Reading a VapC surface: worked problems in binder design

The surface to be covered lies on ribonuclease VapC from Alphaproteobacteria, and the sequence shown may be only one domain of it. VapC proteins are best known as the toxin halves of bacterial toxin-antitoxin pairs. The covered surface is mostly helical, with loops at its edges. Greasy side chains (leucine, valine, alanine, tryptophan) fill much of it, while acidic residues and an arginine sit among them. The binder is an 89-residue miniprotein that meets this surface with two of its helices, helix 2 and helix 3.

Structures and effects alike are computed, not measured: each verdict comes from comparing how a structure prediction model scores the interfaces.

Target sequence: MPIVIDCSVAANWCLPDEDEEVAGHALALVSVDGMLVPPLFWYELRNVLIVGERRQRIEAADVAAALRLVAALPTRVEPAHDETLLLGLARSYLLSVYDAAYLELAKRTRSPLATLDRTLRRAAAAEAVEVVT
Starting binder sequence: MDIEELFVLFIELYERLIENGSRRSTQFVKKLYRYVIKKFIKKDDDDDDDDDDDDDDDLHSESNLKIIIRQAIKAIIIAIELQEEEEEQ

Predicted complex (target, then binder):
């Protein structure tokens, strides 16, 4: 069963920050089972990496390398979503539509979700979506 | 290839990457390296961690660790290739 990965986890893989055990665990799970992402994931990851470059946390060559390394992971992009479920999750948990997209995908596919965002993690637990720990 | 041979290859490749002094792709690779080391060492030690993660796939845990090591090797090779491309400029 592939793991739904949000941008906070993927960014943690790529940026020079504190080592989060959840993100390391998620990377190992993805290596075996693959990751499942909505299409917006790739734009969000690029945005976080570009912001990190502008703030001198990483260099431009590091952004290019990170994108190639993440792209080398076994990945499935799911372009479809359930509109009613998506908007319902966003309203019920006061999530951005972008955060709700990860939760909708995990819930609809019965896939585990990996996230470092506490609000998203709590919403996933309330929806009986398994959260990577 | 057995898991010890894969692990030795992984270590040799990682040392080559670090030996060149490059920091470039290293956060992703470093995090994957730390995970592989932790799991390989913990695989030899008794599992006394009482977290309730799903580990009922112990029959396949060596197979899973091999897959993780192969992914780590792939990441290191990509990082070495990117470093070599940059040096050609």
């Amino acid at each position: 069963m592939p793991i739904v990965i949000d941008c906070s986890v993927a960014a943690n893989w790529c940026l020079p920050d504190e080592d989060e055990e959840v993100a390391g665990h998620a990377l190992a799970l993805v290596s075996v089972d693959g990751m499942l992402v909505p299409p917006l994931f790739w734009y969000e990851l690029r945005n976080v990496l570009i912001v990190g470059e502008r703030r001198q946390r990483i260099e431009a060559a590091d952004v290019a390398a990170a994108l190639r390394l993440v792209a080398a992971l076994p990945t499935r992009v799911e372009p479809a979503h359930d509109e009613t479920l998506l908007l319902g999750l966003a309203r019920s948990y006061l999530l951005s539509v972008y955060d709700a997209a990860y939760l909708e995908l995990a819930k609809r596919t019965r896939s585990p979700l990996a996230t470092l965002d506490r609000t998203l993690r709590r919403a996933a637990a309330a929806e009986a979506v398994e959260v990577v720990t | 290839m057995d898991i010890e041979e894969l692990f030795v290859l992984f270590i040799e490749l990682y040392e080559r990457l670090i030996e060149n002094g490059s920091r470039r792709s290293t956060q992703f690779v470093k995090k994957l390296y730390r995970y592989v080391i932790k799991k390989f060492i913990k695989k030899d030690d008794d599992d006394d961690d009482d977290d309730d993660d799903d580990d009922d796939d112990d029959l396949h845990s060596e197979s899973n660790l091999k897959i993780i090591i192969r992914q780590a090797i792939k990441a290191i090779i990509i990082a070495i290739e990117l470093q070599e491309e940059e040096e050609e400029q």

In the starting model, binder F28 on helix 2 lies against target W13, L27, L69, V70 and L73. Nearby on that helix, R34 and K38 form salt bridges with target D19 and E21. On helix 3, N64, I67 and I68 meet target V32, while L82 rests on A65 and R68. This starting design is the first reference; a mutation joins the reference only when its design is predicted to bind better.

1. Problem: If we swap in the R23A/I68H variant, does the binder hold onto the target any differently? Solution: Yes, it is predicted to lose hold. In the reference, R23 on helix 2 only grazes target D62, while I68 on helix 3 sits against A28 and V32. The model doesn't place the variant reliably, so its new contacts can't be read. Histidine is more polar than isoleucine and probably suits A28 and V32 less well, but the two mutations are not separated. The reference stays.

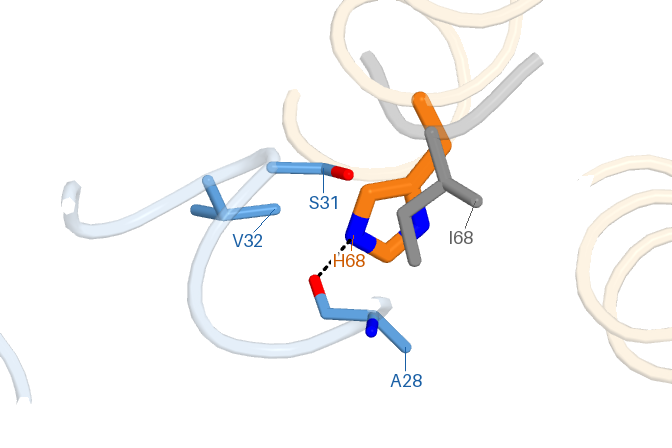
Close-up of I68H near target A28, S31 and V32, with the old side chain in gray, the new one in orange and the target's residues in blue. Each close-up shows one of several predicted models, with close polar atoms joined by dashes; the description keeps to bonds found in a majority of the models.

2. Problem: Does Y35K/I80L impair binding of this binder to the target? Solution: No; predicted binding is left about intact. On helix 2, Y35 touches target H25 and A28, and K35 keeps no lasting contact. I80 on helix 3 has none before or after. F28 also loses its backbone-to-backbone hydrogen bond with W13, and K31 its bond to N12. The contacts don't explain why these losses cost so little. The reference stays.

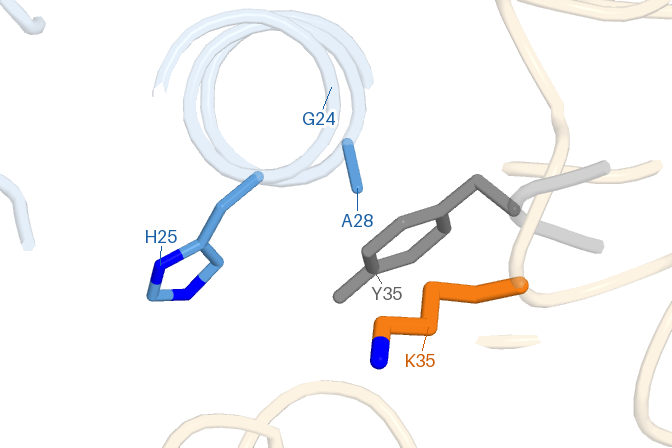
Close-up of Y35K with target G24, H25 and A28.

3. Problem: Claim: the L82K variant and the reference bind the target about equally. True or false? Solution: False; the variant is predicted to bind worse. L82, on helix 3, rests against target A65 and R68. Lysine brings a positive charge close to the positive R68, and that repulsion, along with the loss of a greasy side chain, is the likely reason. The reference keeps L82.

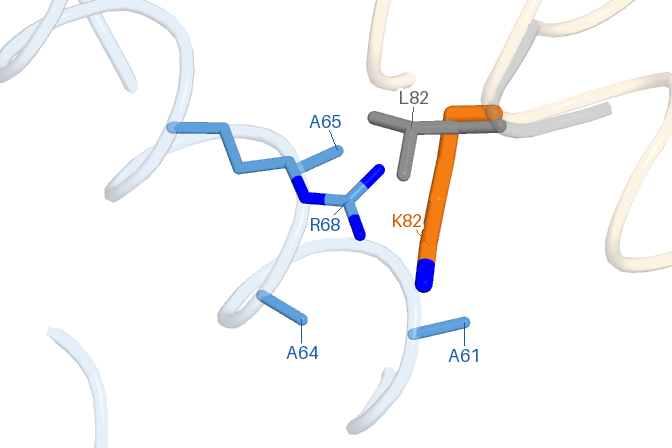
Close-up of L82K with target A61, A64, A65 and R68.

4. Problem: Claim: the K74E variant is a better binder than the reference. Agree or disagree? Solution: Disagree; the two are predicted to be about equal. The side chain of K74, on helix 3, hydrogen-bonds to the backbone of target A72, whereas E74 makes only slight contact there. Elsewhere, binder R24 gains a salt bridge with target E59, and F28 loses its backbone bond with W13. Perhaps the K74 bond contributes little, or the new salt bridge offsets its loss. K74 stays.

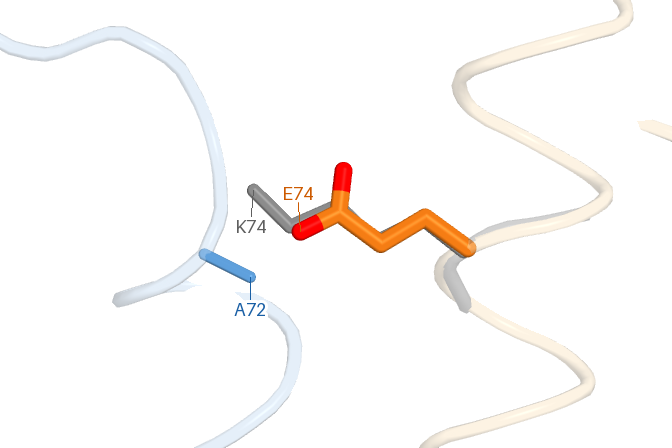
Close-up of K74E beside target A72.

5. Problem: Would ordering F28W give me a better binder than I have now? Solution: No, a worse binder, by prediction. F28 is the greasy centre of helix 2, touching target W13, L27, L69, V70 and L73. With tryptophan there, the model finds no placement it trusts, so the new contacts are unknown. Tryptophan is larger than phenylalanine, and the site may lack room for it. F28 stays.

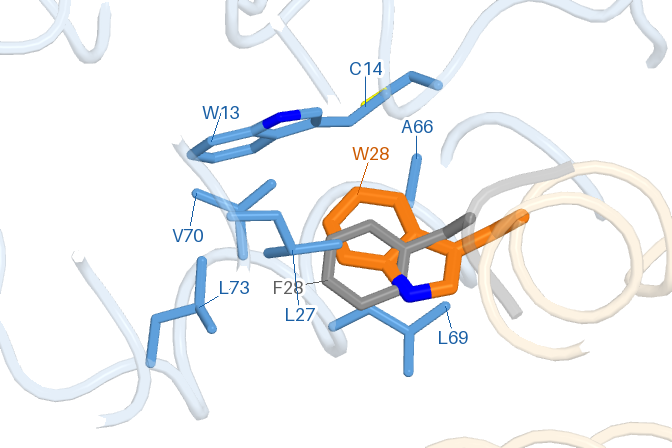
Close-up of F28W with target W13, C14, L27, A66, L69, V70 and L73.

6. Problem: If we swap in the Q71M variant, does the binder hold onto the target any differently? Solution: Yes, it is predicted to hold on better. Q71, on helix 3, touches target S31 and L73, and its side chain hydrogen-bonds to the backbone of A72. M71 gives up that bond but lies against S31, A72 and L73. Greasy contact seems to be worth more here than the hydrogen bond, though R24 also gains a salt bridge with target E59. Q71M joins the reference.

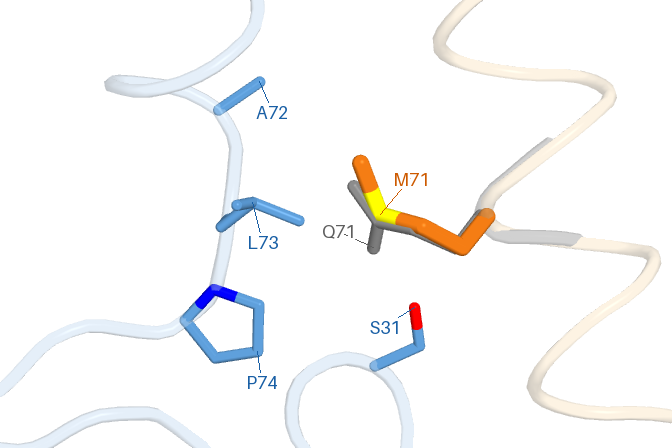
Close-up of Q71M with target S31, A72, L73 and P74.

7. Problem: Does L32F/V36I impair binding of this binder to the target? Solution: No, it is predicted to improve binding. Both residues are on helix 2. Position 32 touches target L27 as leucine and still does as phenylalanine; position 36 has no lasting contact either way. K31 loses a hydrogen bond to the backbone of N12. The listed contacts don't account for the gain, and neither mutation can claim it alone. Both join the reference.

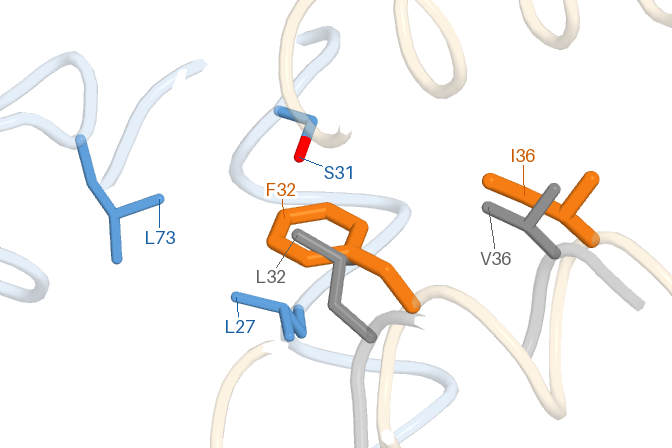
Close-up of L32F and V36I with target L27, S31 and L73.

8. Problem: Claim: the F32L/R34D variant and the reference bind the target about equally. True or false? Solution: True, about equally, as far as the model can tell. L32 returns to the starting residue and still meets target L27. R34, also on helix 2, has a salt bridge with target D19; D34 has no lasting contact, as expected when one acid faces another. Why losing that bridge doesn't show is unclear, since the two mutations come together. F32 and R34 stay.

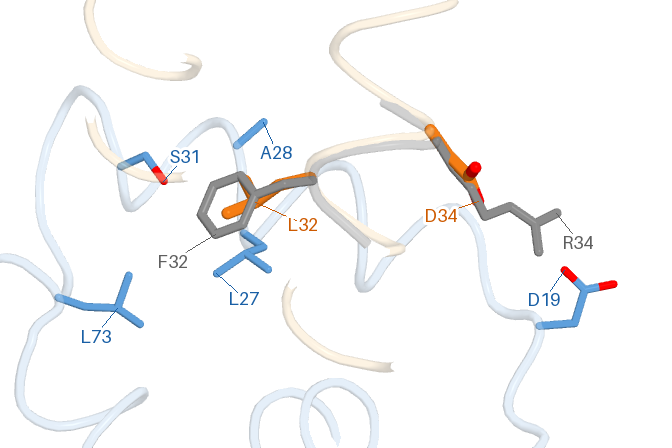
Close-up of F32L and R34D with target D19, L27, A28, S31 and L73.

9. Problem: Claim: the Q27S/E85W variant is a better binder than the reference. Agree or disagree? Solution: Disagree; it is predicted to be about equal. On helix 2, Q27 touches target P16. S27 keeps that contact, and its side chain adds hydrogen bonds to the backbone of W13 and L15. On helix 3, E85 lightly meets R68, and W85 has no lasting contact. K31 gains a bond to the backbone of N12. The added bonds bring no visible benefit, and the contacts don't say why. The reference stays.

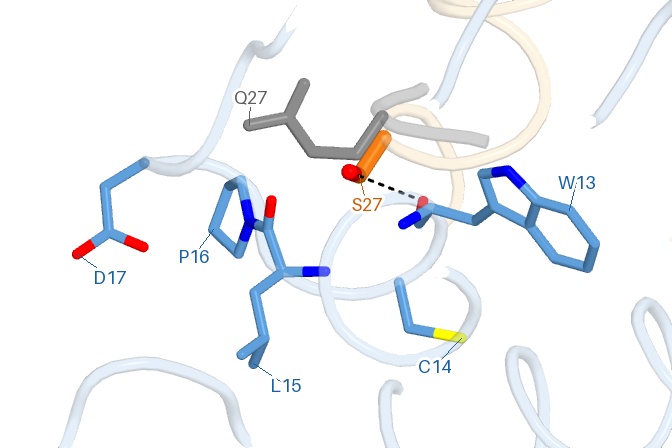
Close-up of Q27S with target W13, C14, L15, P16 and D17.

10. Problem: Would ordering R24V give me a better binder than I have now? Solution: Yes, a better binder, by prediction. R24, near the start of helix 2, lies against target A61 and D62. V24 reaches I58, D62, A65 and A66, a largely greasy group that an uncharged, greasy side chain probably suits better. Nearby, R23 now touches P16, and Q27 hydrogen-bonds to the backbone of L15 and E18, while F28 loses contact with V70. R24V joins the reference.

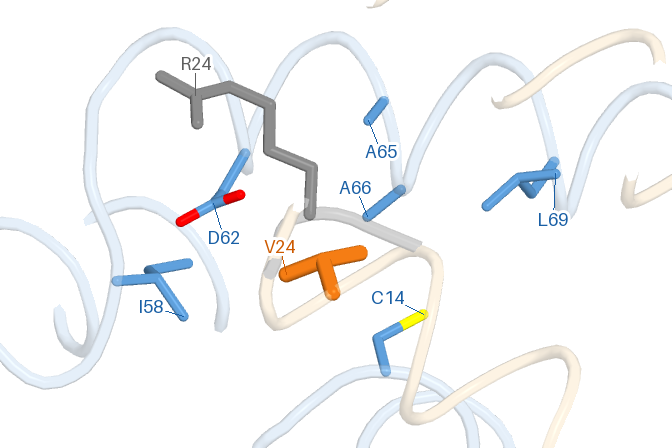
Close-up of R24V, with the old binder laid onto the new pose, beside target C14, I58, D62, A65, A66 and L69.

11. Problem: If we swap in the Y35K variant, does the binder hold onto the target any differently? Solution: Yes, it is predicted to lose hold, and by a large margin. Y35 touches target A28 in the reference; with K35 the model cannot settle on a trustworthy placement. Lysine gives up an aromatic ring for a charge, a plausible cost beside alanine. Yet Y35K made little difference alongside I80L in the starting design, so the effect may depend on the surrounding sequence. Y35 stays.

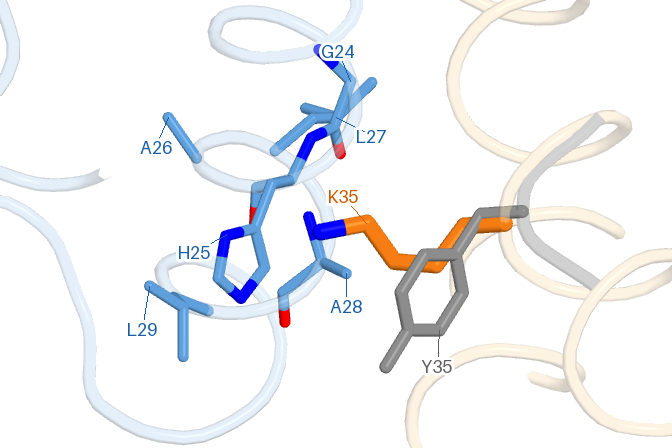
Close-up of Y35K, with the variant laid onto the earlier design's pose, beside target G24, H25, A26, L27, A28 and L29.

12. Problem: Does M71F impair binding of this binder to the target? Solution: Yes, binding is predicted to be impaired. M71 lies against target S31, A72 and L73. F71 keeps S31 and picks up P74 but loses A72 and L73, even as F32 gains contact with S31. The rigid ring probably fits this spot less well than the flexible methionine chain. M71 stays.

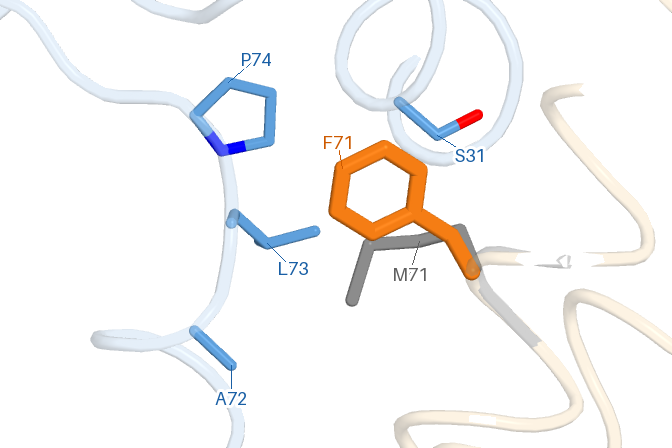
Close-up of M71F with target S31, A72, L73 and P74.

13. Problem: Claim: the I68V/E81Q variant and the reference bind the target about equally. True or false? Solution: True, about equally, by prediction. On helix 3, I68 touches target A28 and V32, while the smaller V68 keeps only A28. Position 81 has no lasting contact either way, and R23 loses P16. Valine is still greasy, which may be why the change is tolerated. The reference stays.

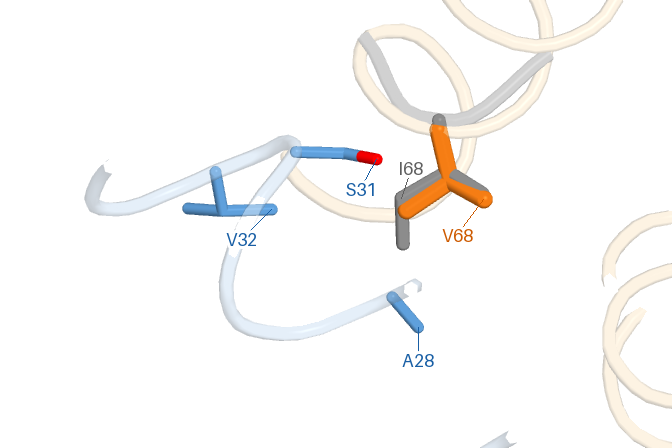
Close-up of I68V with target A28, S31 and V32.

14. Problem: Claim: the A79G variant is a better binder than the reference. Agree or disagree? Solution: Disagree; it is predicted to be about equal. A79 is on helix 3 but has no lasting target contact, and neither does G79. M71 exchanges A72 for P74. With no direct contact at stake, a neutral result is unsurprising. A79 stays.

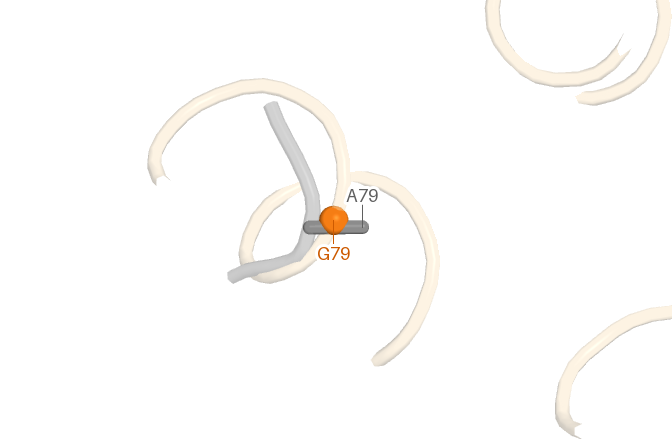
Close-up of A79G, with no target residue close enough to be drawn.

15. Problem: Would ordering L82I give me a better binder than I have now? Solution: No, an equivalent binder, by prediction. Leucine and isoleucine both rest on target A65 and R68 from helix 3. They are alike in size and greasiness, which probably explains the tie. L82 stays.

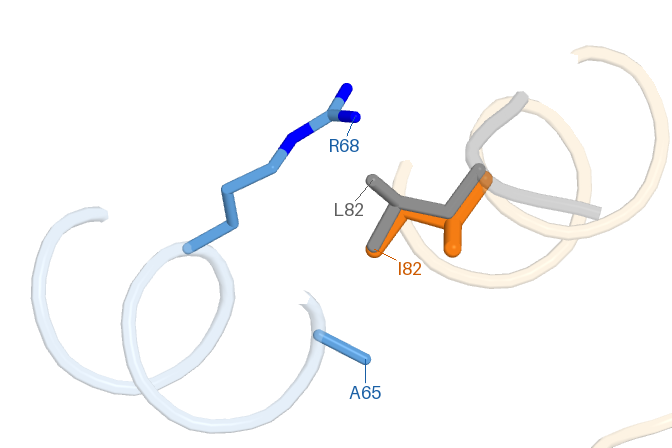
Close-up of L82I with target A65 and R68.

16. Problem: If we swap in the I67F variant, does the binder hold onto the target any differently? Solution: Yes, it is predicted to lose hold. I67, on helix 3, sits against target V32, but F67 makes only glancing contact with S31 and V32. K74 gains a hydrogen bond to the backbone of A72, evidently not enough to compensate. The larger ring is probably too bulky here. I67 stays.

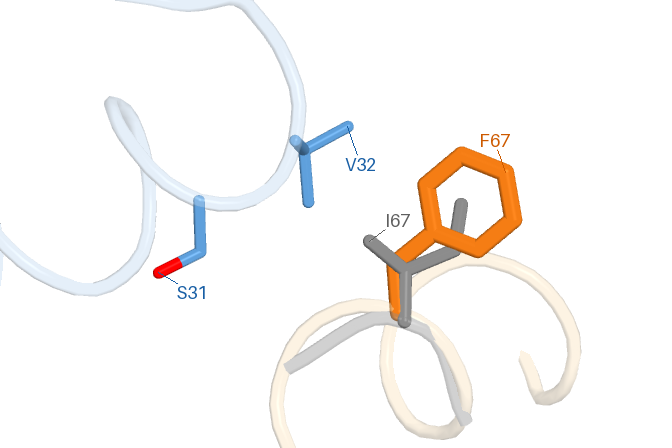
Close-up of I67F with target S31 and V32.

17. Problem: Does V24N impair binding of this binder to the target? Solution: Yes, binding is predicted to be impaired. V24 touches target I58, D62, A65 and A66; N24 keeps the first two and loses both alanines. R23 loses P16, and Q27 its bonds to the backbone of L15 and E18, although F28 gains L27 and V70. Polar asparagine is probably a poor match for the alanines. V24 stays.

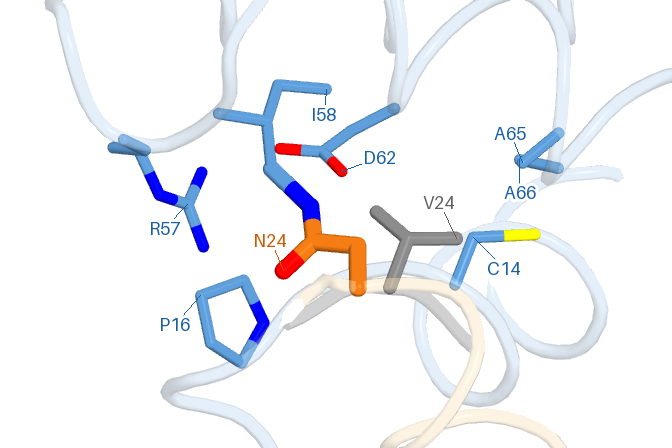
Close-up of V24N with target C14, P16, R57, I58, D62, A65 and A66.

The best design overall is therefore the starting binder carrying R24V/L32F/V36I/Q71M. It is predicted to bind far better than the start, with a confidently modelled interface.

Final binder sequence: MDIEELFVLFIELYERLIENGSRVSTQFVKKFYRYIIKKFIKKDDDDDDDDDDDDDDDLHSESNLKIIIRMAIKAIIIAIELQEEEEEQ

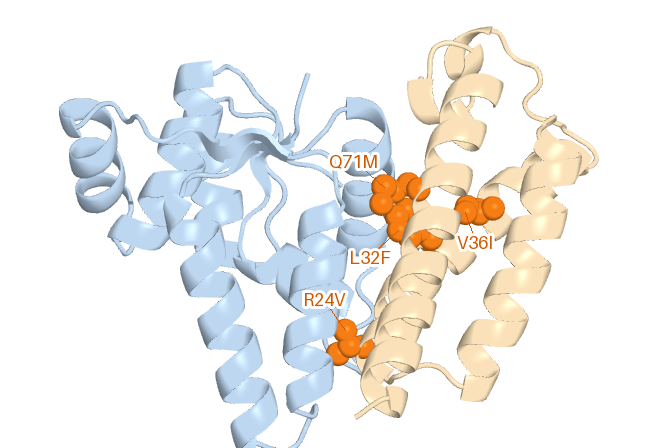
The whole final complex, with the target in pale blue, the binder in pale orange and the side chains that differ from the start as orange spheres.

What does this target want from a binder? The predictions favor a greasy core ringed by matched charges. At position 24, valine beats both arginine and asparagine beside target I58, A65 and A66. At 71, flexible methionine does better than glutamine or phenylalanine near A72 and L73. Position 28 favors phenylalanine over tryptophan, and 67 favors isoleucine over phenylalanine, so extra aromatic bulk is best avoided at 28, 67 and 71. Position 82 accepts leucine or isoleucine but not lysine, which crowds R68 with like charge.

Other lessons are less certain. Position 68 seems to want a greasy side chain, but both of its variants carried a second mutation. Tyrosine is the safer choice at 35, although lysine was tolerated there once, in company. The gain from L32F/V36I can't be assigned to either residue. Around the edge, the final model pairs binder K31 and R34 with D19, K38 with E21, and E85 with R68. These pairings make chemical sense, but K31 and K38 were never varied, and R34 and E85 changed only alongside other residues, without visible cost. Positions 74 and 79 tolerate the single changes tried, so they look like poor places to seek a gain.